Nanobody design against a Strongyloidea elongation factor domain

The surface covered by the starting nanobody combined a largely nonpolar patch of β-strands with an acidic edge running into a loop. It belonged to a Strongyloidea protein containing the C-terminal domain of translation elongation factor EFTu/EF1A. Every structure and every verdict on binding below came from computation, not from experiment.

Target sequence: MALMSVSSKPLCCHRFVASLFLLSHSASHICVGFQATVCIGSVRQTAAIVDMDRPFLEQGKWATVMFELMSAPEHIRSGTPLILRQGRTKGMGEVINVIED

Starting nanobody: QVQLQESGGGLVQAGGSLTLSCAVSGLTRSLRSMGWFRQAPGKEREFVAAINLLTGRTYYTDSVKGRFTISRDNAKNTVFLQMNSLKPEDTAVYYCAADTKVRLRGLTEESDYAYWGQGTQVTVSS

Predicted complex (target, then binder):
């Protein structure tokens, strides 16, 4: 059993935590400060990585990532699949938890 | 105002088990992390176990891996430390610690925690 709160209610937030698998990336790795388009259900917006559970994320690896939405807060539900895209960079994952404002 | 209440300490023979609990009250912000530290006589306080309540990730010092399990009551601000296969070297005062800051790394240092309990004595006899 997961120790995290399991919530089906979408919450309005600027920040959320997700698992992220980096499918492809240009030359090296991504780290804090990287910006990309995230797609979470009907939400499609630029988000910045503001924290990670490792110093950098390489292609073919997972990380737990904190994203901050750059434009407007959105209603996001834990457990929703996440797609990340920016140029040649592609990633996939899942929202783990939402940080309420 | 914020209070951490440890319980479950006591005297036990080597090889035995104890369950410590820590209840947190008085918080005005969401509990994000909890940890256990211990201090043996004449030694510095050391990290034992922690849980990131935002991600569910757990951390253990090497000497307790496989023997101790940290867990939480999902409905309450309460954390447990299940201690199995206890050794005399586990004798210490055990302290609960808690914090409300959102973070994805750390949790193994005393400076990661703003709130502390008073401690509960665990004594493991040979």
């Amino acid at each position: 059993m997961a120790l995290m709160s399991v919530s089906s209610k979408p919450l309005c937030c600027h920040r959320f935590v997700a698992s992220l698998f980096l499918l492809s990336h240009s030359a090296s790795h991504i780290c804090v400060g990287f910006q990309a388009t995230v797609c979470i259900g009907s939400v499609r917006q630029t988000a910045a990585i503001v924290d990670m559970d490792r110093p950098f994320l390489e292609q073919g690896k997972w990380a737990t990532v904190m994203f901050e939405l750059m434009s407007a807060p959105e209603h996001i539900r834990s457990g929703t699949p996440l797609i990340l895209r920016q140029g040649r960079t592609k990633g996939m994952g899942e929202v783990i938890n939402v940080i309420e404002d | 105002q914020v209070q951490l209440q440890e319980s479950g300490g006591g005297l036990v023979q080597a090889g035995g088990s104890l369950t410590l609990s820590c209840a947190v009250s008085g918080l005005t912000r969401s509990l994000r992390s909890m940890g256990w530290f211990r201090q043996a006589p004449g030694k510095e306080r050391e990290f034992v176990a922690a849980i990131n309540l935002l991600t569910g990730r757990t951390y253990y010092t090497d000497s307790v891996k496989g023997r101790f399990t940290i867990s939480r009551d999902n409905a309450k601000n309460t954390v447990f430390l299940q201690m199995n296969s206890l050794k005399p070297e586990d004798t210490a005062v055990y302290y609960c610690a808690a914090d409300t800051k959102v973070r994805l790394r750390g949790l193994t240092e005393e400076s990661d925690y703003a709130y502390w309990g008073q401690g509960t004595q665990v004594t493991v006899s040979s």

Residues are numbered sequentially along each chain, without an antibody numbering scheme. At the start, the binder's CDR2 placed L54 against target V17, N97 and I99, with a backbone hydrogen bond to N97, while binder R57 formed a salt bridge with target D53. In CDR3, V102 lay on target M66 and I99, and R105 on target M52 and D53. Binder L104 reached widely, meeting target V17, D51, M52, D53, T64, V65 and M66.

Substitutions always refer to the binder. Each variant was made from, and compared with, the best design so far, called the parent.

1. T28K in CDR1, with L53W and R57T in CDR2, was predicted to be strongly deleterious. Neither T28 nor L53 had a steady target contact, but R57 had paired with target D53. Threonine is short and uncharged, so losing that salt bridge is a plausible cause, although the bulky tryptophan may also have interfered. The variant could not be placed reliably on the target.

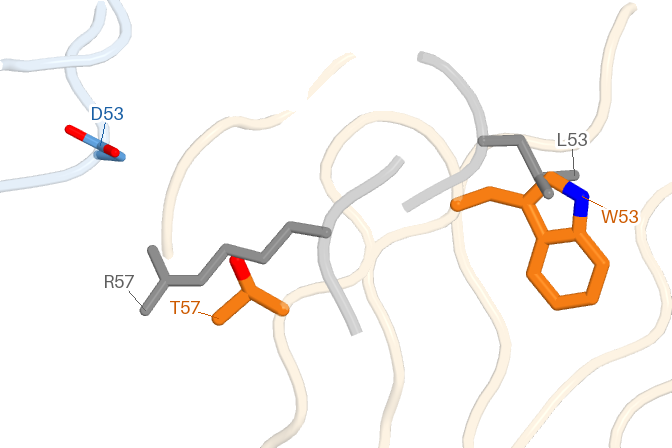
R57T and L53W are shown with target D53, with old side chains in gray, new ones in orange and target residues in blue. The close-ups each come from a single predicted structure, whose polar contacts are dashed; the discussion ignores those that don't recur across predictions.

2. The pair L54S and R105F was expected to hurt badly, and gave no dependable model of the complex. Serine offers little of the nonpolar surface that L54 had laid on target V17 and I99. Phenylalanine at 105 removed a positive charge from beside target D53. Either change could have been responsible.

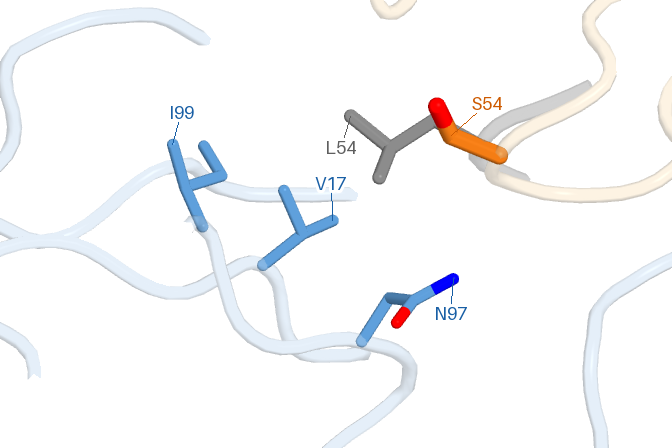
L54S is shown with target V17, N97 and I99.

3. Combining R57K with the CDR3 substitutions R103H and R105I produced a variant that greatly underperformed in silico. Its binding mode was uncertain. R103 had only grazed target D51, whereas R57 and R105 both engaged target D53. Lysine keeps the charge but lacks arginine's broad hydrogen-bonding head, and isoleucine has neither, so the hold on the acidic edge probably suffered.

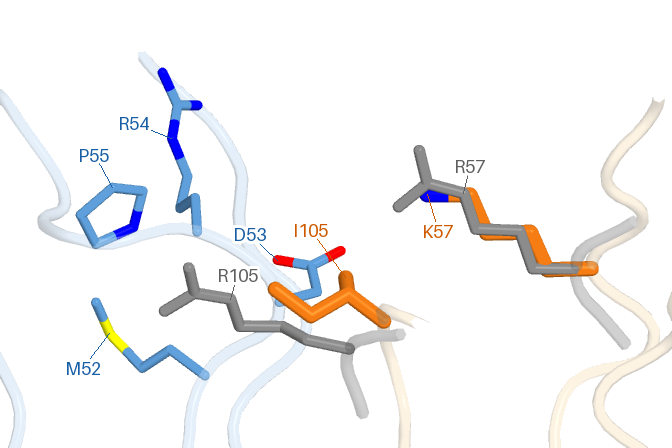
R105I and R57K appear beside target M52, D53, R54 and P55.

4. L31I in CDR1 and V102I in CDR3 were together expected to help. L31 had made no steady contact, but I31 rested on target L3, near the N-terminus. I102, one carbon larger than valine, kept the contacts with target M66 and I99. Elsewhere, binder R29 gained a contact with target M1, and binder R32 and L54 with target M4. Recruiting this nonpolar N-terminal segment probably explained the gain, though neither substitution was tested alone. This variant became the parent.

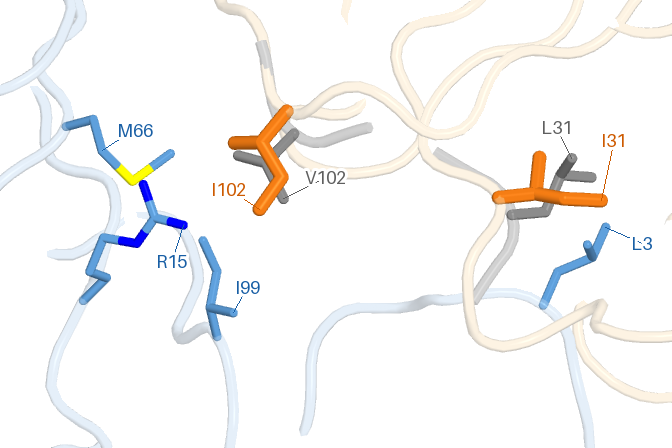
V102I and L31I are drawn with target L3, R15, M66 and I99.

5. The set S30R, T55I and T108N was predicted to be neutral. Positions 30 in CDR1 and 108 in CDR3 had no steady target contact before or after. In CDR2, T55 had brushed target V17, T64 and I96, and the more hydrophobic I55 settled against I96. Binder R57 gained a hydrogen bond to target T64, while binder L104 lost a backbone hydrogen bond to target D51. These effects may have cancelled, and the parent was retained.

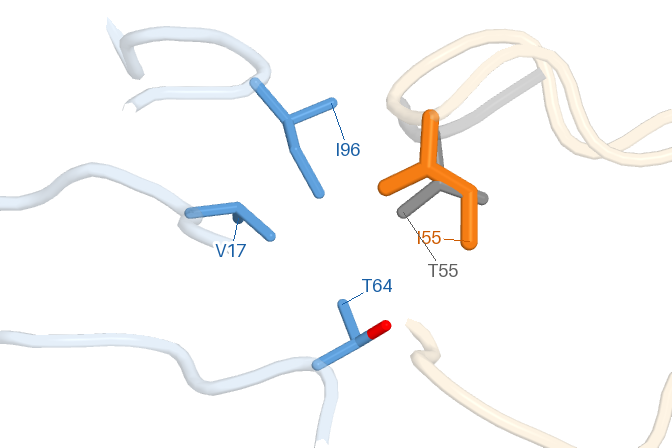
T55I is shown among target V17, T64 and I96.

6. With T28N and R105N, the nanobody was expected to be a much weaker binder, and no trustworthy pose emerged. T28 had only skimmed target residues M1 to L3, while R105 lay against target D53 and R54. Asparagine is polar but short and neutral, which suggests that polarity alone could not replace arginine at 105. An effect of T28N could not be excluded.

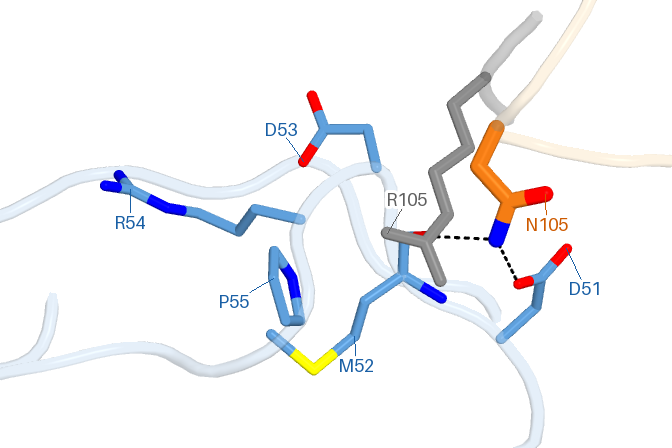
R105N is drawn with the target stretch from D51 to P55.

7. R29V in CDR1, paired with R103K, underperformed by a wide margin in silico. K103 grazed target D51 just as the arginine had. The shorter V29, however, lost the contact with target M1. Binder I31 also let go of target L3, and binder R32 and L54 of target M4. The contacts gained in variant 4 thus vanished together, pointing to release of the N-terminal segment as the likely cost.

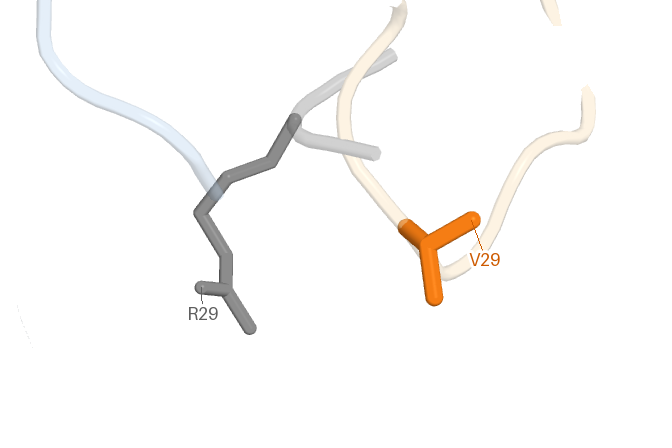
R29V is shown with no target residue near enough to be drawn.

8. Two aromatic substitutions, I31F and L104W, were predicted to be highly deleterious. I31 had lain on target L3, and L104 had fitted among target V17, D51 to D53 and T64 to M66. A leucine surrounded so closely probably left little room for an indole ring, and phenylalanine may have crowded L3. The model offered no reliable placement in which to check either idea.

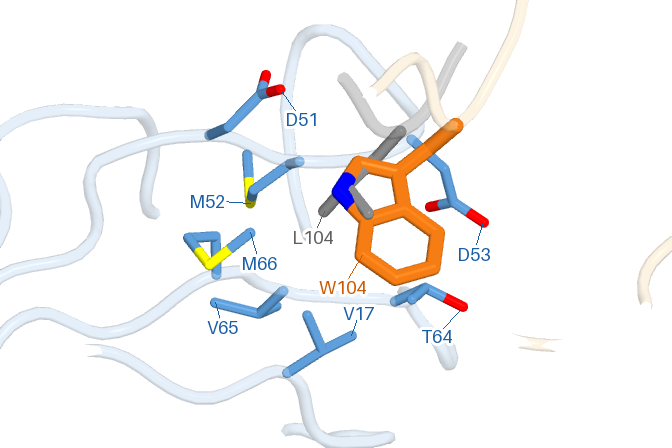
L104W appears with target V17, D51 to D53 and T64 to M66.

9. L54G together with L104F was expected to hurt severely, leaving the pose unresolved. In this parent L54 touched target M4 and kept its backbone hydrogen bond to target N97. Glycine can still make backbone bonds, but it has no side chain to pack and makes a loop more flexible. Phenylalanine, meanwhile, put a flat, rigid ring where the branched L104 had fitted.

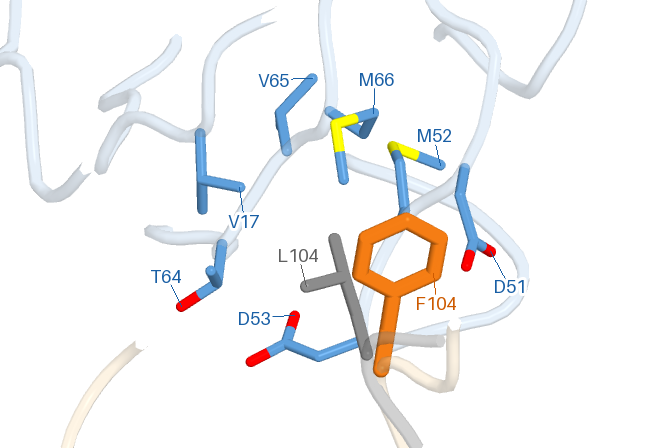
L104F is shown against target V17, D51 to D53 and T64 to M66.

10. The variant carrying L104F and R105K was expected to be a far weaker binder. Both changes look conservative, since one preserves hydrophobicity at the central site and the other preserves charge beside target D53. Even so, no convincing complex was obtained. Side-chain shape therefore seemed to matter at one or both of these CDR3 positions.

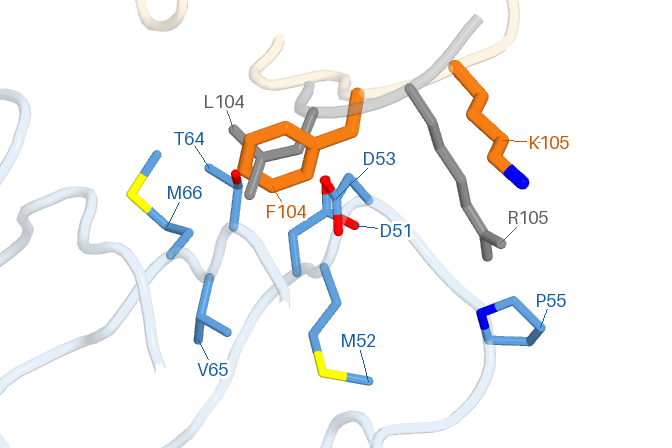
L104F and R105K are drawn with target D51 to D53, P55 and T64 to M66.

11. T28K and T108F were jointly predicted to be deleterious. Position 108 made no steady contact with either side chain, and K28 lost the light touch that threonine had on target M1 to L3. Binder R29, I31 and R32 lost their contacts with that segment too. As in variant 7, a setback accompanied the disengagement of CDR1, suggesting that even a marginal residue could influence the whole loop.

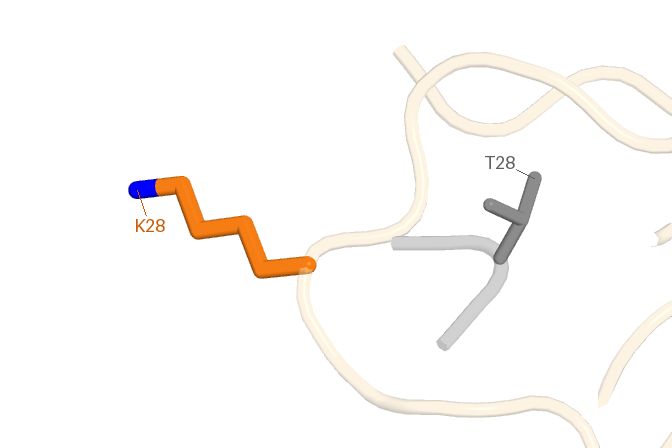
T28K is shown with no target residue within drawing range.

12. T55I combined with L104H heavily underperformed in silico and could not be docked with confidence. The replacement of T55, at the fringe of target V17, T64 and I96, had been tolerated in variant 5, so suspicion fell on L104H. Histidine would bring a polar ring against target V17, V65 and M66, whose nonpolar surfaces suit leucine better.

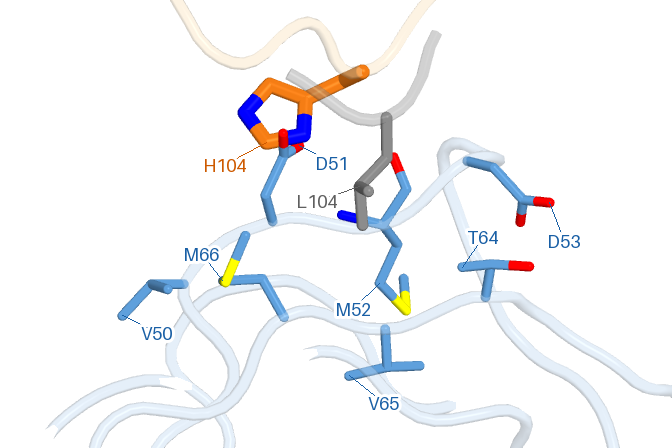
L104H is shown with target V50 to D53 and T64 to M66.

13. The triple substitution L53F, R103T and L104F was expected to hurt greatly. Binder L53 contacted target L3 in this parent, R103 still only grazed target D51, and L104 held the central site. No reliable pose remained. The recurrence of L104F in poor variants made it a suspect, though a ring at 53 could also have disturbed the N-terminal segment.

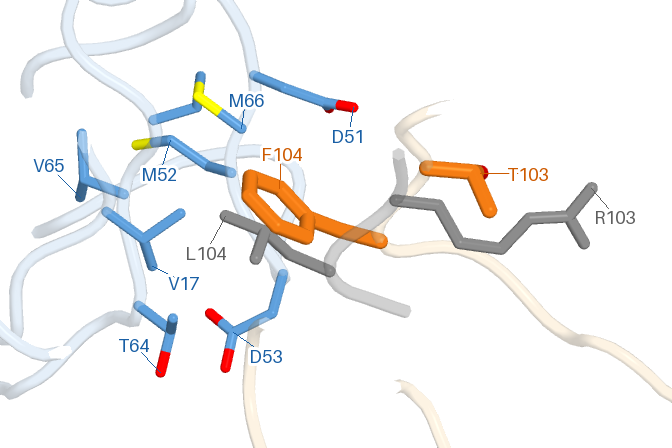
L104F and R103T appear with target V17, D51 to D53 and T64 to M66.

14. R32Y in CDR1, with T55I, was predicted to be beneficial. Y32 kept the contact with target M4, offering an aromatic face well suited to methionine. I55 turned threonine's light touches into packing against target T64 and I96. Binder I31 gained backbone-to-backbone hydrogen bonds with target A2 and M4, and binder L27 took over from R29 against target M1. The backbone bond from binder L104 to target D51 was lost again.

Since T55I had been part of a neutral variant, R32Y and the firmer hold on the N-terminus were the likelier source of the gain, though this was not isolated. Both substitutions passed into the new parent.

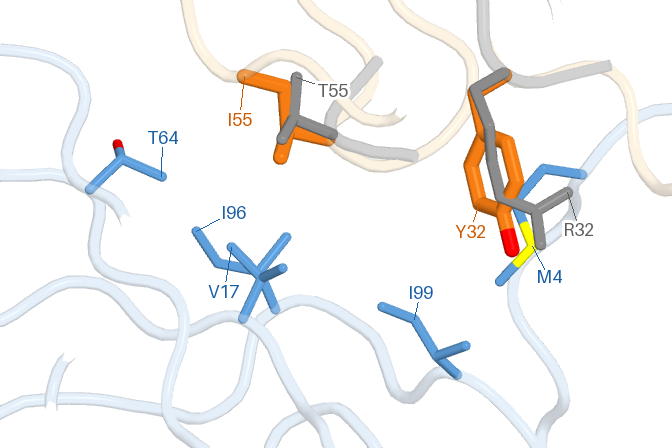
T55I and R32Y are drawn with target M4, V17, T64, I96 and I99.

15. L53V and L54Q made for what was expected to be a much weaker binder, with no well-defined pose. L53 had contacted target L3 and M4, while L54 bridged target M4 to V17 and N97. Valine shortens the reach of one and glutamine makes the other polar, so the pair probably undid the nonpolar link between the N-terminal segment and the strands.

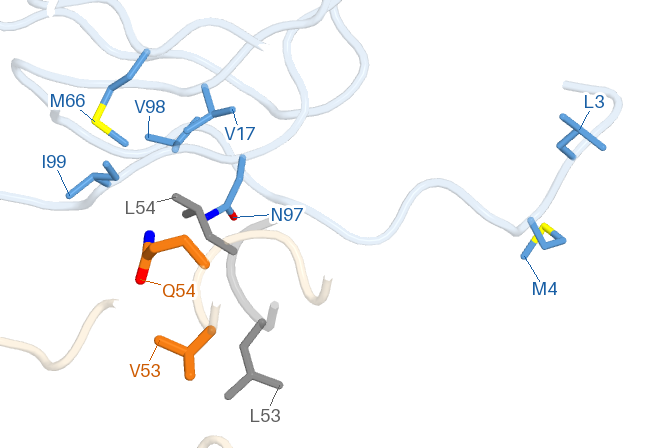
L54Q and L53V are shown with target L3, M4, V17, M66 and N97 to I99.

16. S30Q, Y32V and I102D were together predicted to be severely deleterious, and the placement became uncertain. S30 had only brushed target M1 and A2. Valine removed the ring that had covered target M4, and aspartate brought a charge to where I102 had met target M66 and I99. Burying an unpaired carboxylate is costly, which made I102D a likely contributor.

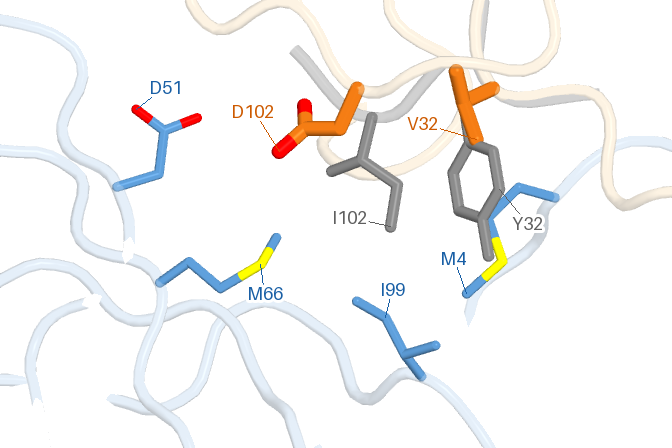
I102D and Y32V appear with target M4, D51, M66 and I99.

17. The variant with S30R, E109K and A114S outperformed the parent in silico. Where serine had lightly touched target M1 and A2, the long arginine side chain lay against target M4. Positions 109 and 114 in CDR3 had no steady target contact before or after, so contacts do not explain any part they played. R30 had found no partner in variant 5, and its contact here may have depended on the CDR1 arrangement that came with variant 14. All three substitutions were carried forward.

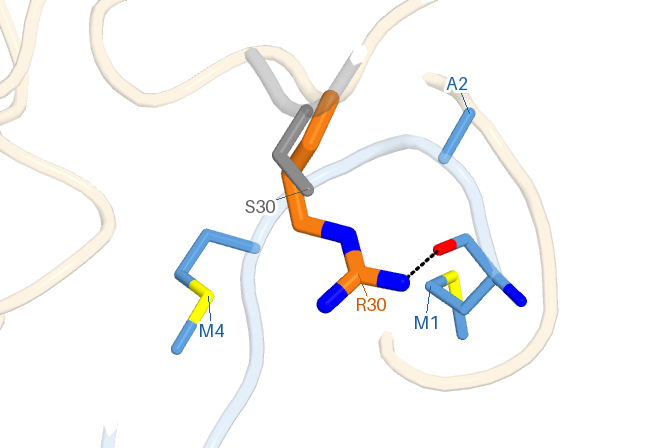
S30R is shown beside target M1, A2 and M4.

18. I31W, L104V and R105F were expected to hurt substantially, and yielded no credible pose. Tryptophan may have been too large for a position that touched target L3 and hydrogen-bonded to the target backbone. Valine probably underfilled the site of L104, and phenylalanine again took the charge away from beside target D53. Their separate costs could not be distinguished.

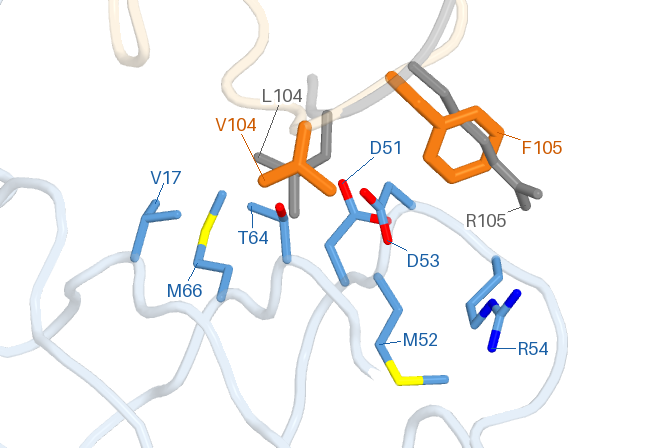
L104V and R105F are drawn with target V17, D51 to R54, T64 and M66.

19. Introducing R30P, R103Q and L104G was predicted to be very deleterious, and the binding mode was left in doubt. Proline removed the side chain lying on target M4 and constrained the backbone beside binder I31. R103 had offered only a glancing contact with target D51. Glycine at 104 removed the side chain with the widest reach across the target, probably the heaviest loss.

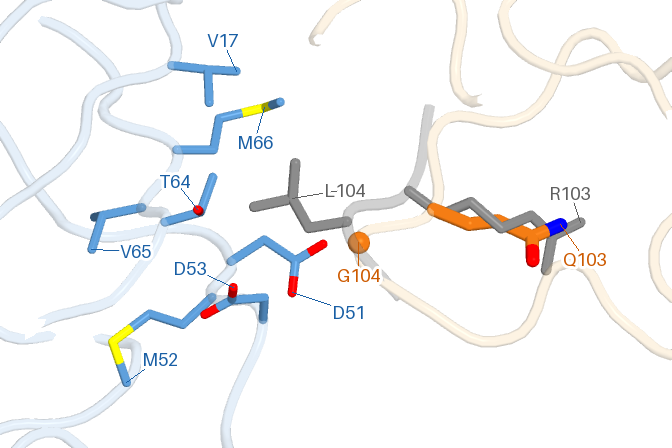
L104G and R103Q appear with target V17, D51 to D53 and T64 to M66.

The best design overall was variant 17, carrying S30R, L31I, R32Y, T55I, V102I, E109K and A114S. It was expected to be a far stronger binder than the starting nanobody, and its interface was modelled with confidence.

Final nanobody: QVQLQESGGGLVQAGGSLTLSCAVSGLTRRIYSMGWFRQAPGKEREFVAAINLLIGRTYYTDSVKGRFTISRDNAKNTVFLQMNSLKPEDTAVYYCAADTKIRLRGLTKESDYSYWGQGTQVTVSS

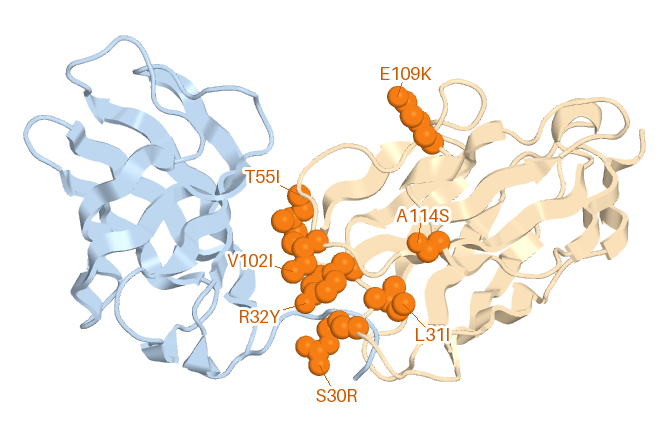
The final complex is shown with the target in pale blue, the binder in pale orange and side chains that differ from the start as orange spheres.

On the target's strands, the predictions favored aliphatic binder side chains: leucine at 104 in the central site, leucine at 54 against target V17, N97 and I99, isoleucine at 102 against target M66 and I99, and isoleucine at 55 against target T64 and I96. Beside target D53 they favored keeping arginine at both 57 and 105.

They also favored holding the target's N-terminal segment. Binder I31 supplied backbone hydrogen bonds and, with L53, covered target L3, while binder R30, Y32, L53 and L54 surrounded target M4. Binder V24, M34 and N77 also met L3, and framework residues N77 and R72 hydrogen-bonded to the backbone of target L3 and M4, respectively.

The changes to avoid, by these predictions, were larger, smaller or polar replacements for L104, replacements for L53, L54, R57 or R105, aromatic rings at 31, a charge at 102, and anything that loosened CDR1 from the N-terminus. Because substitutions always came in groups, these preferences remain inferences from recurring patterns.